# Antibody design against an archaeal phosphoribosylformylglycinamidine synthase

Target sequence: MKTFLKVIFNSEGTKPSEVVGRLRSLGFSLIKGEQDMVYDWPDSATADDAIWFADKIQATLQGFNVYFELETLD

Starting antibody, numbered sequentially along each chain: VH: EVKLLESGPGLVQPSQTLSLTCTVSGFSLTSYGVSWVRQPPGKGLEWIAAIAQSGYTNYNSALKSRLSINRDTSKSQVFLKMNSLQTEDTAIYFCTRTTPVGLFEYWGPGTMVTVSS VL: DIQMTQSPPSLSASLGDKVTITCQASQDISSFLAWYQQKPGKAPRQLIRYASELLLGTPSRFSGSGSGRDFSFSISNVASEDIASYYCLQVYLEDTFGAGTKLEIK

Modelled complex:
């Protein structure tokens, strides 16, 4: 299971380097392609873990004036 | 079976550097993070530092200037260093597996570190 | 940094009592709070995640509630095996433990 993240930055929002640093502190890694970052889940992870992680990402980015998209693929 | 085991010097003198090792088994350090938590005798738990599965590091802001955390994923080991030890750094030091969301479900038994002249 | 104020620091109960421990965060942490049990001489054991969700193997007499800044942990029908220290942990930023509550059975 992997969670992919794409961030849409706003010129009036938090610096991209700070946003990316905060997301890396949650365990995301940068990737090349259509998505900006990936989180690799262990095999024992559940859908509830992915939902909780989405809530944490939203809380972590609160007030940064950015948009993000998540896609969790098996 | 998930296991974590701390190892360290036991007794250390003030001003020296503490070096602790957490050896893990039953999971990969590329799949889970590891955190260090300490407990002074008769006192509460204090989170110290973490290394995420990505290798990114986080530190307790009050201790950050004295701490470094590293790992060797091929040896399944996480290392904590703390410079400029003082007697107040006397504690049991635990390593614990960090979930993707920062929760601590698996713990080592802890290793006692005494900082004394 | 987020401070966690845990109350009370110690608590004495009779078998079968209901006890309640509280934690207050210095800022809104949503539901990013866990509860831990630590028996003397042992590593902590996690009981509750997400403020209120019992982990597998946590007895149903344990419960948690709250969100935002104010959180509660309760043990109904206190048993002798519940003699321990209890800690809240915020996992919003830089993970911070509460000061702990020692539970004794009289």
């Amino acid at each position: 299971m992997k969670t992919f993240l794409k961030v849409i930055f706003n010129s009036e929002g938090t610096k991209p380097s700070e946003v990316v640093g905060r997301l890396r502190s949650l365990g995301f890694s940068l990737i090349k392609g259509e998505q900006d970052m990936v989180y690799d889940w262990p095999d024992s992870a559940t859908a509830d873990d992915a939902i909780w992680f989405a809530d944490k990402i939203q809380a972590t980015l609160q007030g940064f004036n950015v948009y993000f998209e998540l896609e969790t693929l098996d | 079976e998930v296991k974590l085991l701390e190892s360290g010097p036991g007794l250390v003198q003030p001003s020296q550097t503490l070096s602790l090792t957490c050896t893990v088994s039953g999971f990969s350090l590329t799949s889970y993070g590891v955190s260090w938590v300490r407990q002074p005798p008769g006192k509460g738990l204090e989170w110290i530092a973490a290394i995420a599965q990505s290798g990114y590091t986080n530190y307790n802001s009050a201790l950050k200037s004295r701490l470094s955390i590293n790992r060797d994923t091929s040896k399944s080991q996480v290392f904590l260093k703390m410079n400029s030890l003082q007697t107040e750094d006397t504690a049991i030091y635990f390593c614990t597996r960090t979930t993707p969301v920062g929760l601590f479900e698996y713990w080592g038994p802890g290793t006692m570190v005494t900082v004394s002249s | 940094d987020i401070q966690m104020t845990q109350s009370p620091p110690s608590l004495s109960a009779s078998l079968g009592d209901k006890v309640t421990i509280t934690c207050q965060a210095s800022q809104d942490i949503s539901s990013f709070l866990a509860w831990y049990q630590q028996k003397p001489g042992k590593a902590p054991r996690q009981l509750i995640r997400y403020a209120s969700e019992l982990l597998l193997g946590t007895p149903s007499r344990f419960s948690g509630s709250g969100s935002g800044r104010d959180f509660s942990f309760s043990i109904s029908n206190v048993a002798s095996e519940d003699i321990a220290s209890y800690y809240c942990l915020q996992v919003y930023l830089e993970d911070t433990f509460g000061a702990g509550t020692k539970l004794e059975i009289k």

All structures and effects on binding are a model's predictions, not measurements.

## Mutant 1

What happens with heavy-chain Ser31Tyr + Tyr56Leu and light-chain Phe32Leu + Arg49Tyr?

Result: Predicted affinity is about the same, so the starting design remains the parent sequence. Both leucines keep the aromatics' contacts, and heavy-chain Tyr31 reaches target Asp40 and Trp41. Light-chain Tyr49, in the framework, trades a salt bridge to target Asp49 for a hydrogen bond and packing against Trp52. Gains and losses may cancel.

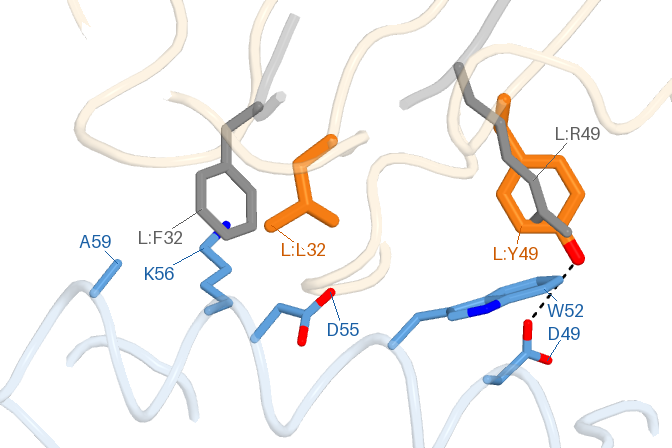
Light-chain Phe32Leu + Arg49Tyr near target Asp49, Trp52 and Lys56, with old side chains gray, new ones orange and target residues blue. In every panel, a dashed line is a polar contact in that particular model; some don't hold up in repeat predictions, and the text doesn't count them.

## Mutant 2

How about heavy-chain Gln53Leu + Ser54Tyr + Pro100Arg with light-chain Phe32Thr?

Result: This mutant ranks far lower, with no reliable pose. The swaps disturb heavy-chain Gln53 and Pro100, both against target Tyr39, and light-chain Phe32, against target Asp55 and Lys56. Leucine cannot supply glutamine's hydrogen bonds, but no single swap can be blamed.

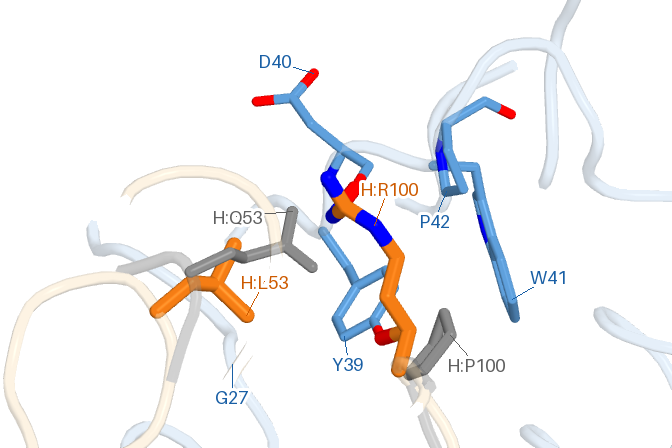
Heavy-chain Pro100Arg + Gln53Leu near target Tyr39, Asp40 and Trp41.

## Mutant 3

What does light-chain Tyr92Ile do in CDR-L3?

Result: It is predicted to improve binding and joins the parent sequence. Tyrosine touches target Ala59 and hydrogen-bonds to its backbone; isoleucine keeps only the packing. Light-chain Leu93 gains contact with target Arg22, while heavy-chain Gln53 loses its hydrogen bond to target Tyr39. A compact, nonpolar side chain may let the loop settle better against the helix.

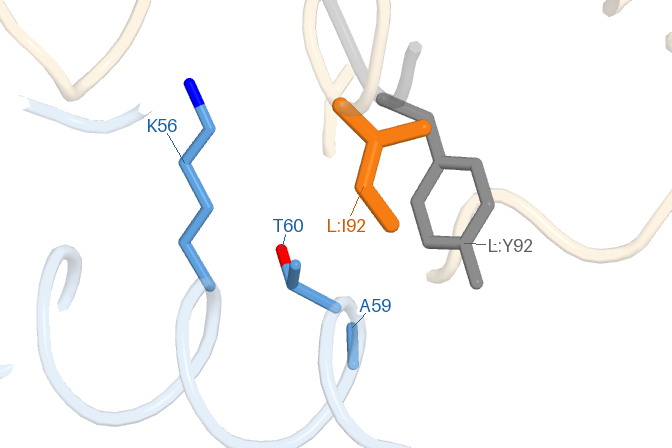
Light-chain Tyr92Ile beside target Lys56, Ala59 and Thr60.

## Mutant 4

Where does heavy-chain Asn58Tyr with light-chain Ser31Tyr + Phe32Tyr + Ile92Gln lead?

Result: Predicted affinity is much lower, and the model cannot place the antibody confidently. In the parent sequence, heavy-chain Asn58 hydrogen-bonds to target Ser25's backbone, and light-chain Ser31 and Phe32 lie against target Trp52. The tyrosines may crowd these sites, while glutamine makes the Ala59 contact polar.

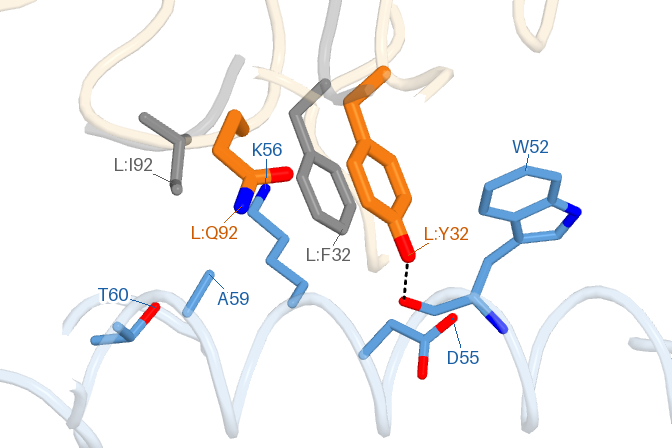
Light-chain Phe32Tyr + Ile92Gln near target Trp52, Lys56 and Ala59.

## Mutant 5

What follows from heavy-chain Ser54Asp in CDR-H2?

Result: The swap is predicted to impair binding. Serine only grazes the target loop from Gly27 to Ser29, whereas aspartate forms a salt bridge with Arg24. However, heavy-chain Tyr32 and Asn58 lose hydrogen bonds to target Ser44 and Ser25, and heavy-chain Pro100 leaves target Trp41. Here those losses seem to outweigh the charge pair.

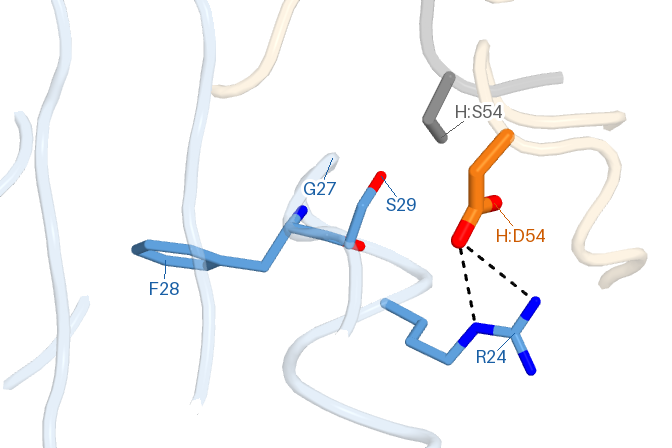
Heavy-chain Ser54Asp beside target Arg24, Gly27, Phe28 and Ser29.

## Mutant 6

How does heavy-chain Ser31Tyr + Pro100Met with light-chain Ile92Trp + Leu93Glu fare?

Result: It ranks far lower. Heavy-chain Met100, in CDR-H3, still touches target Tyr39 and Phe53 but loses proline's Trp41 contact and backbone hydrogen bond to Lys56. Light-chain Glu93 lets go of target Arg22 despite their opposite charges, and Trp92 merely keeps the Ala59 contact. Broader packing by heavy-chain Tyr31 evidently does not compensate.

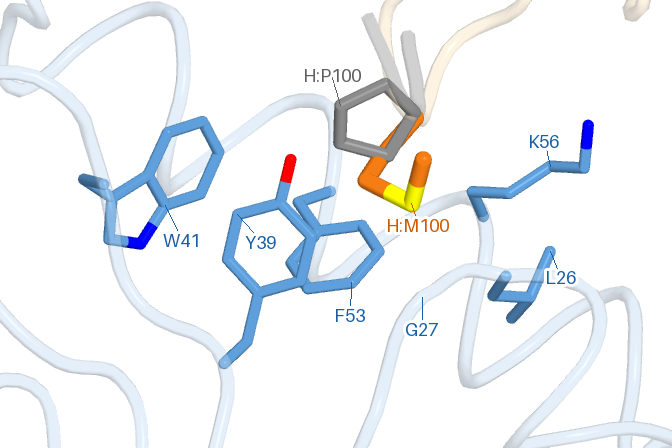
Heavy-chain Pro100Met among target Tyr39, Trp41, Phe53 and Lys56.

## Mutant 7

What about heavy-chain Ser54Ala + Tyr56Thr + Pro100Arg with light-chain Tyr50Trp?

Result: The set is predicted to diminish binding sharply, leaving no dependable pose. Heavy-chain Tyr56 normally covers target Arg24 and Ser25, and light-chain Tyr50 meets target Trp52. A long, charged arginine may fit poorly in proline's aromatic surroundings, though it is not tested alone.

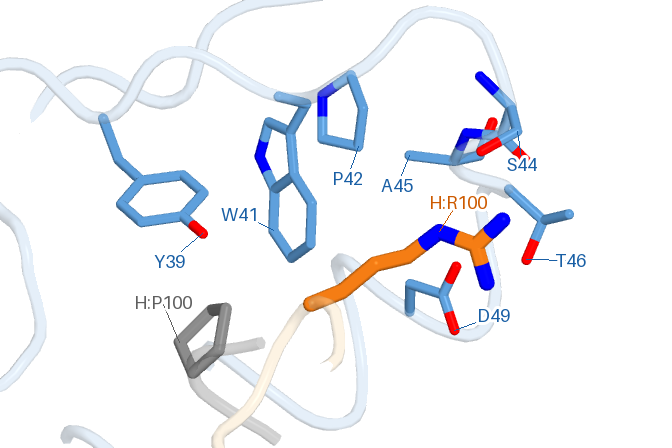
Heavy-chain Pro100Arg, overlaid on the parent sequence's pose, near target Tyr39, Trp41 and Asp49.

## Mutant 8

Does light-chain Leu93Gln change anything?

Result: Predicted affinity holds roughly steady, and the swap is not kept. Leucine rests against target Arg22, which glutamine only brushes, and light-chain Arg49 loses its salt bridge to target Asp49. The contacts do not explain why this costs so little.

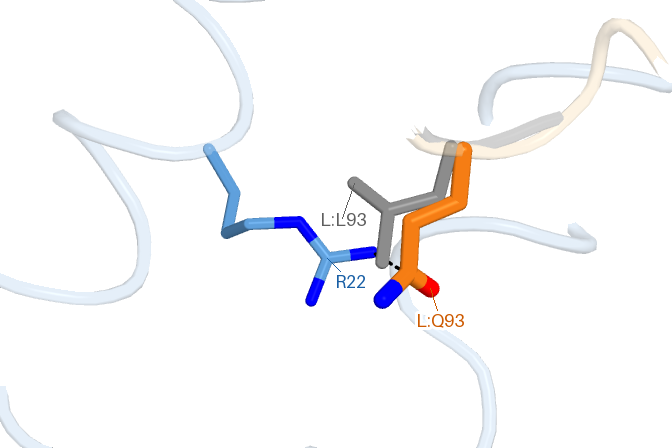
Light-chain Leu93Gln beside target Arg22.

## Mutant 9

What comes of heavy-chain Tyr32Lys + Ser54Lys + Asn58Ser with light-chain Ile92Tyr?

Result: The mutant ranks far lower, and its pose is uncertain. It removes heavy-chain Tyr32, which lies against target Pro42 and hydrogen-bonds to Ser44, and shortens the residue facing target Ser25. It also undoes the favorable swap at light-chain 92. Any of these could contribute.

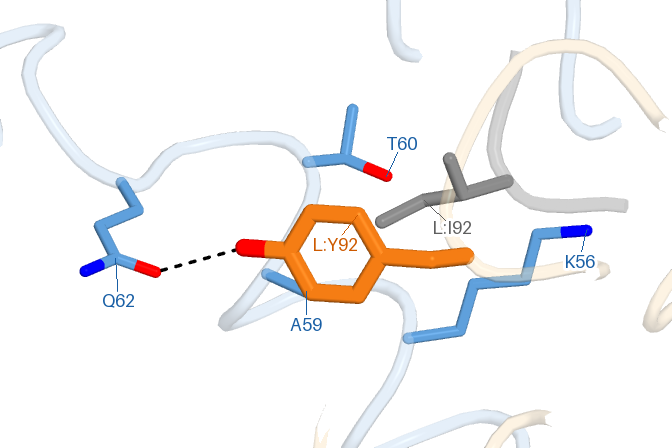
Light-chain Ile92Tyr near target Lys56, Ala59 and Thr60.

## Mutant 10

And heavy-chain Ser54Lys on its own?

Result: Predicted affinity is lower. Lysine replaces serine's faint loop contacts with packing and a salt bridge at target Asp40, so the contacts offer no clear reason. Either charge here finds a partner, yet neither helps by itself.

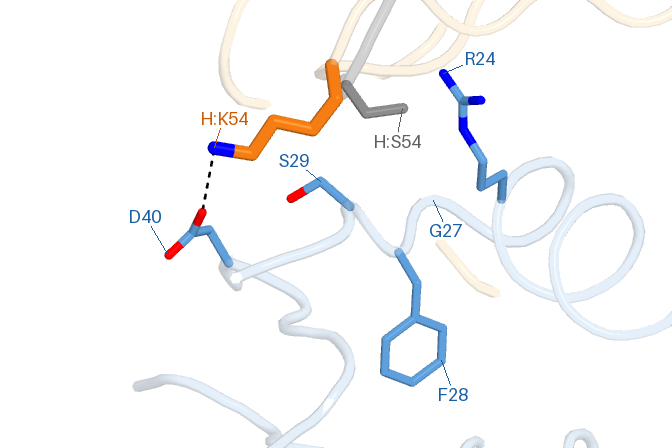
Heavy-chain Ser54Lys near target Arg24, Gly27 and Asp40.

## Mutant 11

How does the light chain respond to Ser31Thr + Arg49Ser + Ile92Pro + Leu93Lys?

Result: These swaps are predicted to impair binding severely, and no trustworthy pose emerges. Serine cannot replace the salt bridge to target Asp49, proline may reshape the loop at Ala59, and lysine brings positive charge toward Arg22. Their separate effects are unknown.

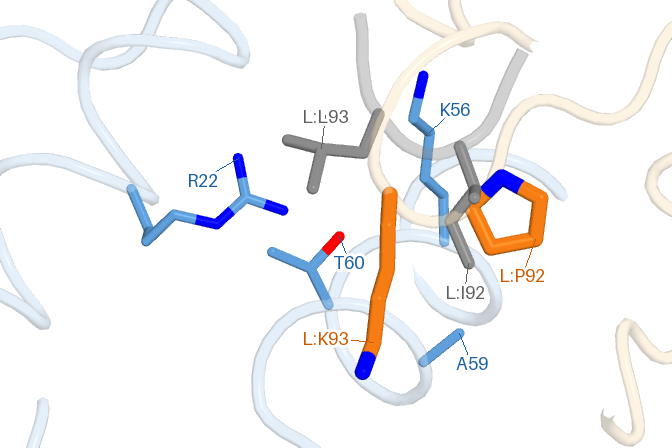
Light-chain Ile92Pro + Leu93Lys near target Arg22, Ala59 and Thr60.

## Mutant 12

What is the effect of light-chain Ser30Leu + Ser31Pro + Phe32Tyr + Leu93Met?

Result: This mutant ranks lower. In CDR-L1, Leu30 finds no lasting contact and Pro31 stays against target Trp52. Tyr32 hydrogen-bonds to the backbone of target Trp52 and Lys56 but gives up phenylalanine's packing on Trp52, while Met93 loosens from target Arg22. The new bonds may not repay the lost packing.

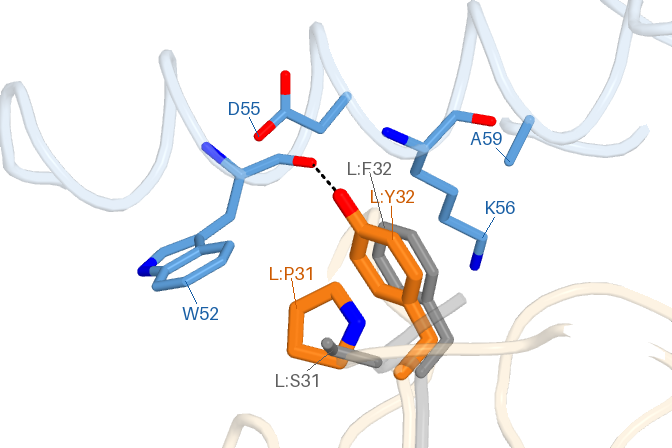
Light-chain Phe32Tyr + Ser31Pro beside target Trp52, Asp55 and Lys56.

## Mutant 13

What happens when heavy-chain Ser54Asp + Gly102Arg meets light-chain Val91Ser + Leu93Pro?

Result: The combination is predicted to boost binding greatly and becomes the parent sequence. Heavy-chain Gly102 has no stable contact, but arginine there forms salt bridges with target Asp43 and Asp49 and hydrogen-bonds to the Ser44 backbone, suiting this acidic patch. Light-chain Ser91 keeps valine's backbone bond to target Lys56 and adds a side-chain bond. Light-chain Pro93 bonds through its backbone to target Arg22 and touches Leu26.

Heavy-chain Asp54 again pairs with target Arg24. Since it ranks lower alone, the gain probably depends on the other swaps, though none is isolated.

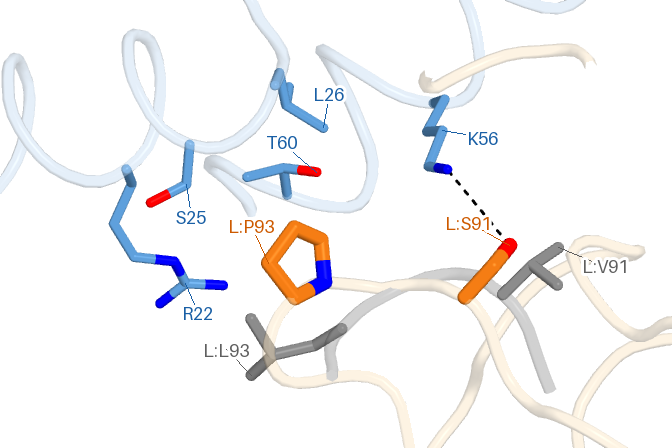
Light-chain Leu93Pro + Val91Ser near target Arg22, Leu26 and Lys56.

## Mutant 14

What does light-chain Glu94Phe do in CDR-L3?

Result: Predicted affinity is essentially unchanged, so glutamate stays. It has no consistent contact, whereas phenylalanine leans on target Arg22. Light-chain Ile92 also gains target Lys56, but Pro93 loses Leu26, suggesting an even trade.

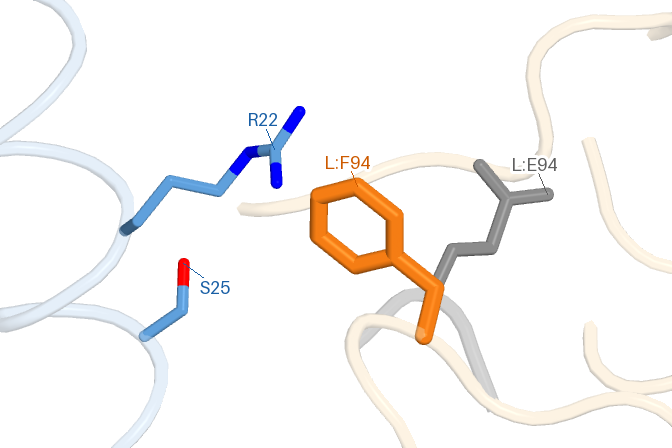
Light-chain Glu94Phe near target Arg22 and Ser25.

## Mutant 15

How does heavy-chain Gly33Leu with light-chain Ser30Gly + Ser31Thr + Ser91Thr compare?

Result: Predicted affinity is higher, and all four swaps are kept. Light-chain Thr31 hydrogen-bonds to target Trp52, where serine only packs. Thr91 retains serine's bonds to target Lys56 and adds packing, plausibly through its methyl group. Heavy-chain Leu33 newly skims target Ser25 to Gly27, while light-chain 30 still makes no firm contact. The set gains even though heavy-chain Glu105 approaches the like-charged target Asp43.

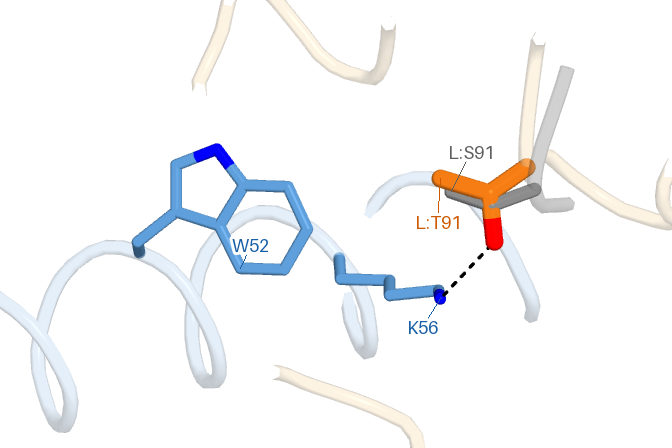
Light-chain Ser91Thr beside target Trp52 and Lys56.

## What the predictions favor

Mutant 15 is the best design, ranking far higher than the start, with a confidently modelled interface.

Final sequence: VH: EVKLLESGPGLVQPSQTLSLTCTVSGFSLTSYLVSWVRQPPGKGLEWIAAIAQDGYTNYNSALKSRLSINRDTSKSQVFLKMNSLQTEDTAIYFCTRTTPVRLFEYWGPGTMVTVSS VL: DIQMTQSPPSLSASLGDKVTITCQASQDIGTFLAWYQQKPGKAPRQLIRYASELLLGTPSRFSGSGSGRDFSFSISNVASEDIASYYCLQTIPEDTFGAGTKLEIK

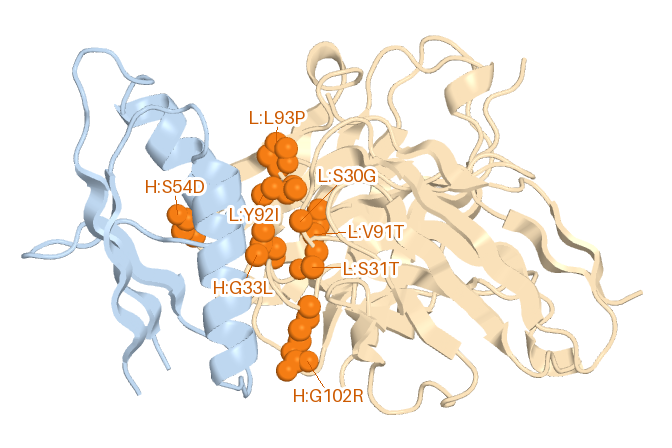
The whole final complex, with the target pale blue, the antibody pale orange and side chains that differ from the start as orange spheres.

The predictions favor nonpolar packing along the target helix from Trp52 to Thr60, supplied by heavy-chain Pro100 and Val101 and light-chain Phe32, Tyr50 and Ile92. Only the isoleucine's benefit is shown by a single swap. Small hydroxyl side chains at light-chain 31 and 91 add hydrogen bonds to target Trp52 and Lys56.

Target Asp43 and Asp49 suit arginines at heavy-chain 102 and light-chain 49, respectively. Heavy-chain Tyr32 covers target Pro42, while Tyr56 and Asn58 meet the helix around target Ser25.

The predictions argue against adding a charge at heavy-chain 54 alone, and against tyrosine in place of light-chain Ile92. Replacing heavy-chain Pro100 also looks risky: every mutant that does so ranks far lower, though always alongside other swaps.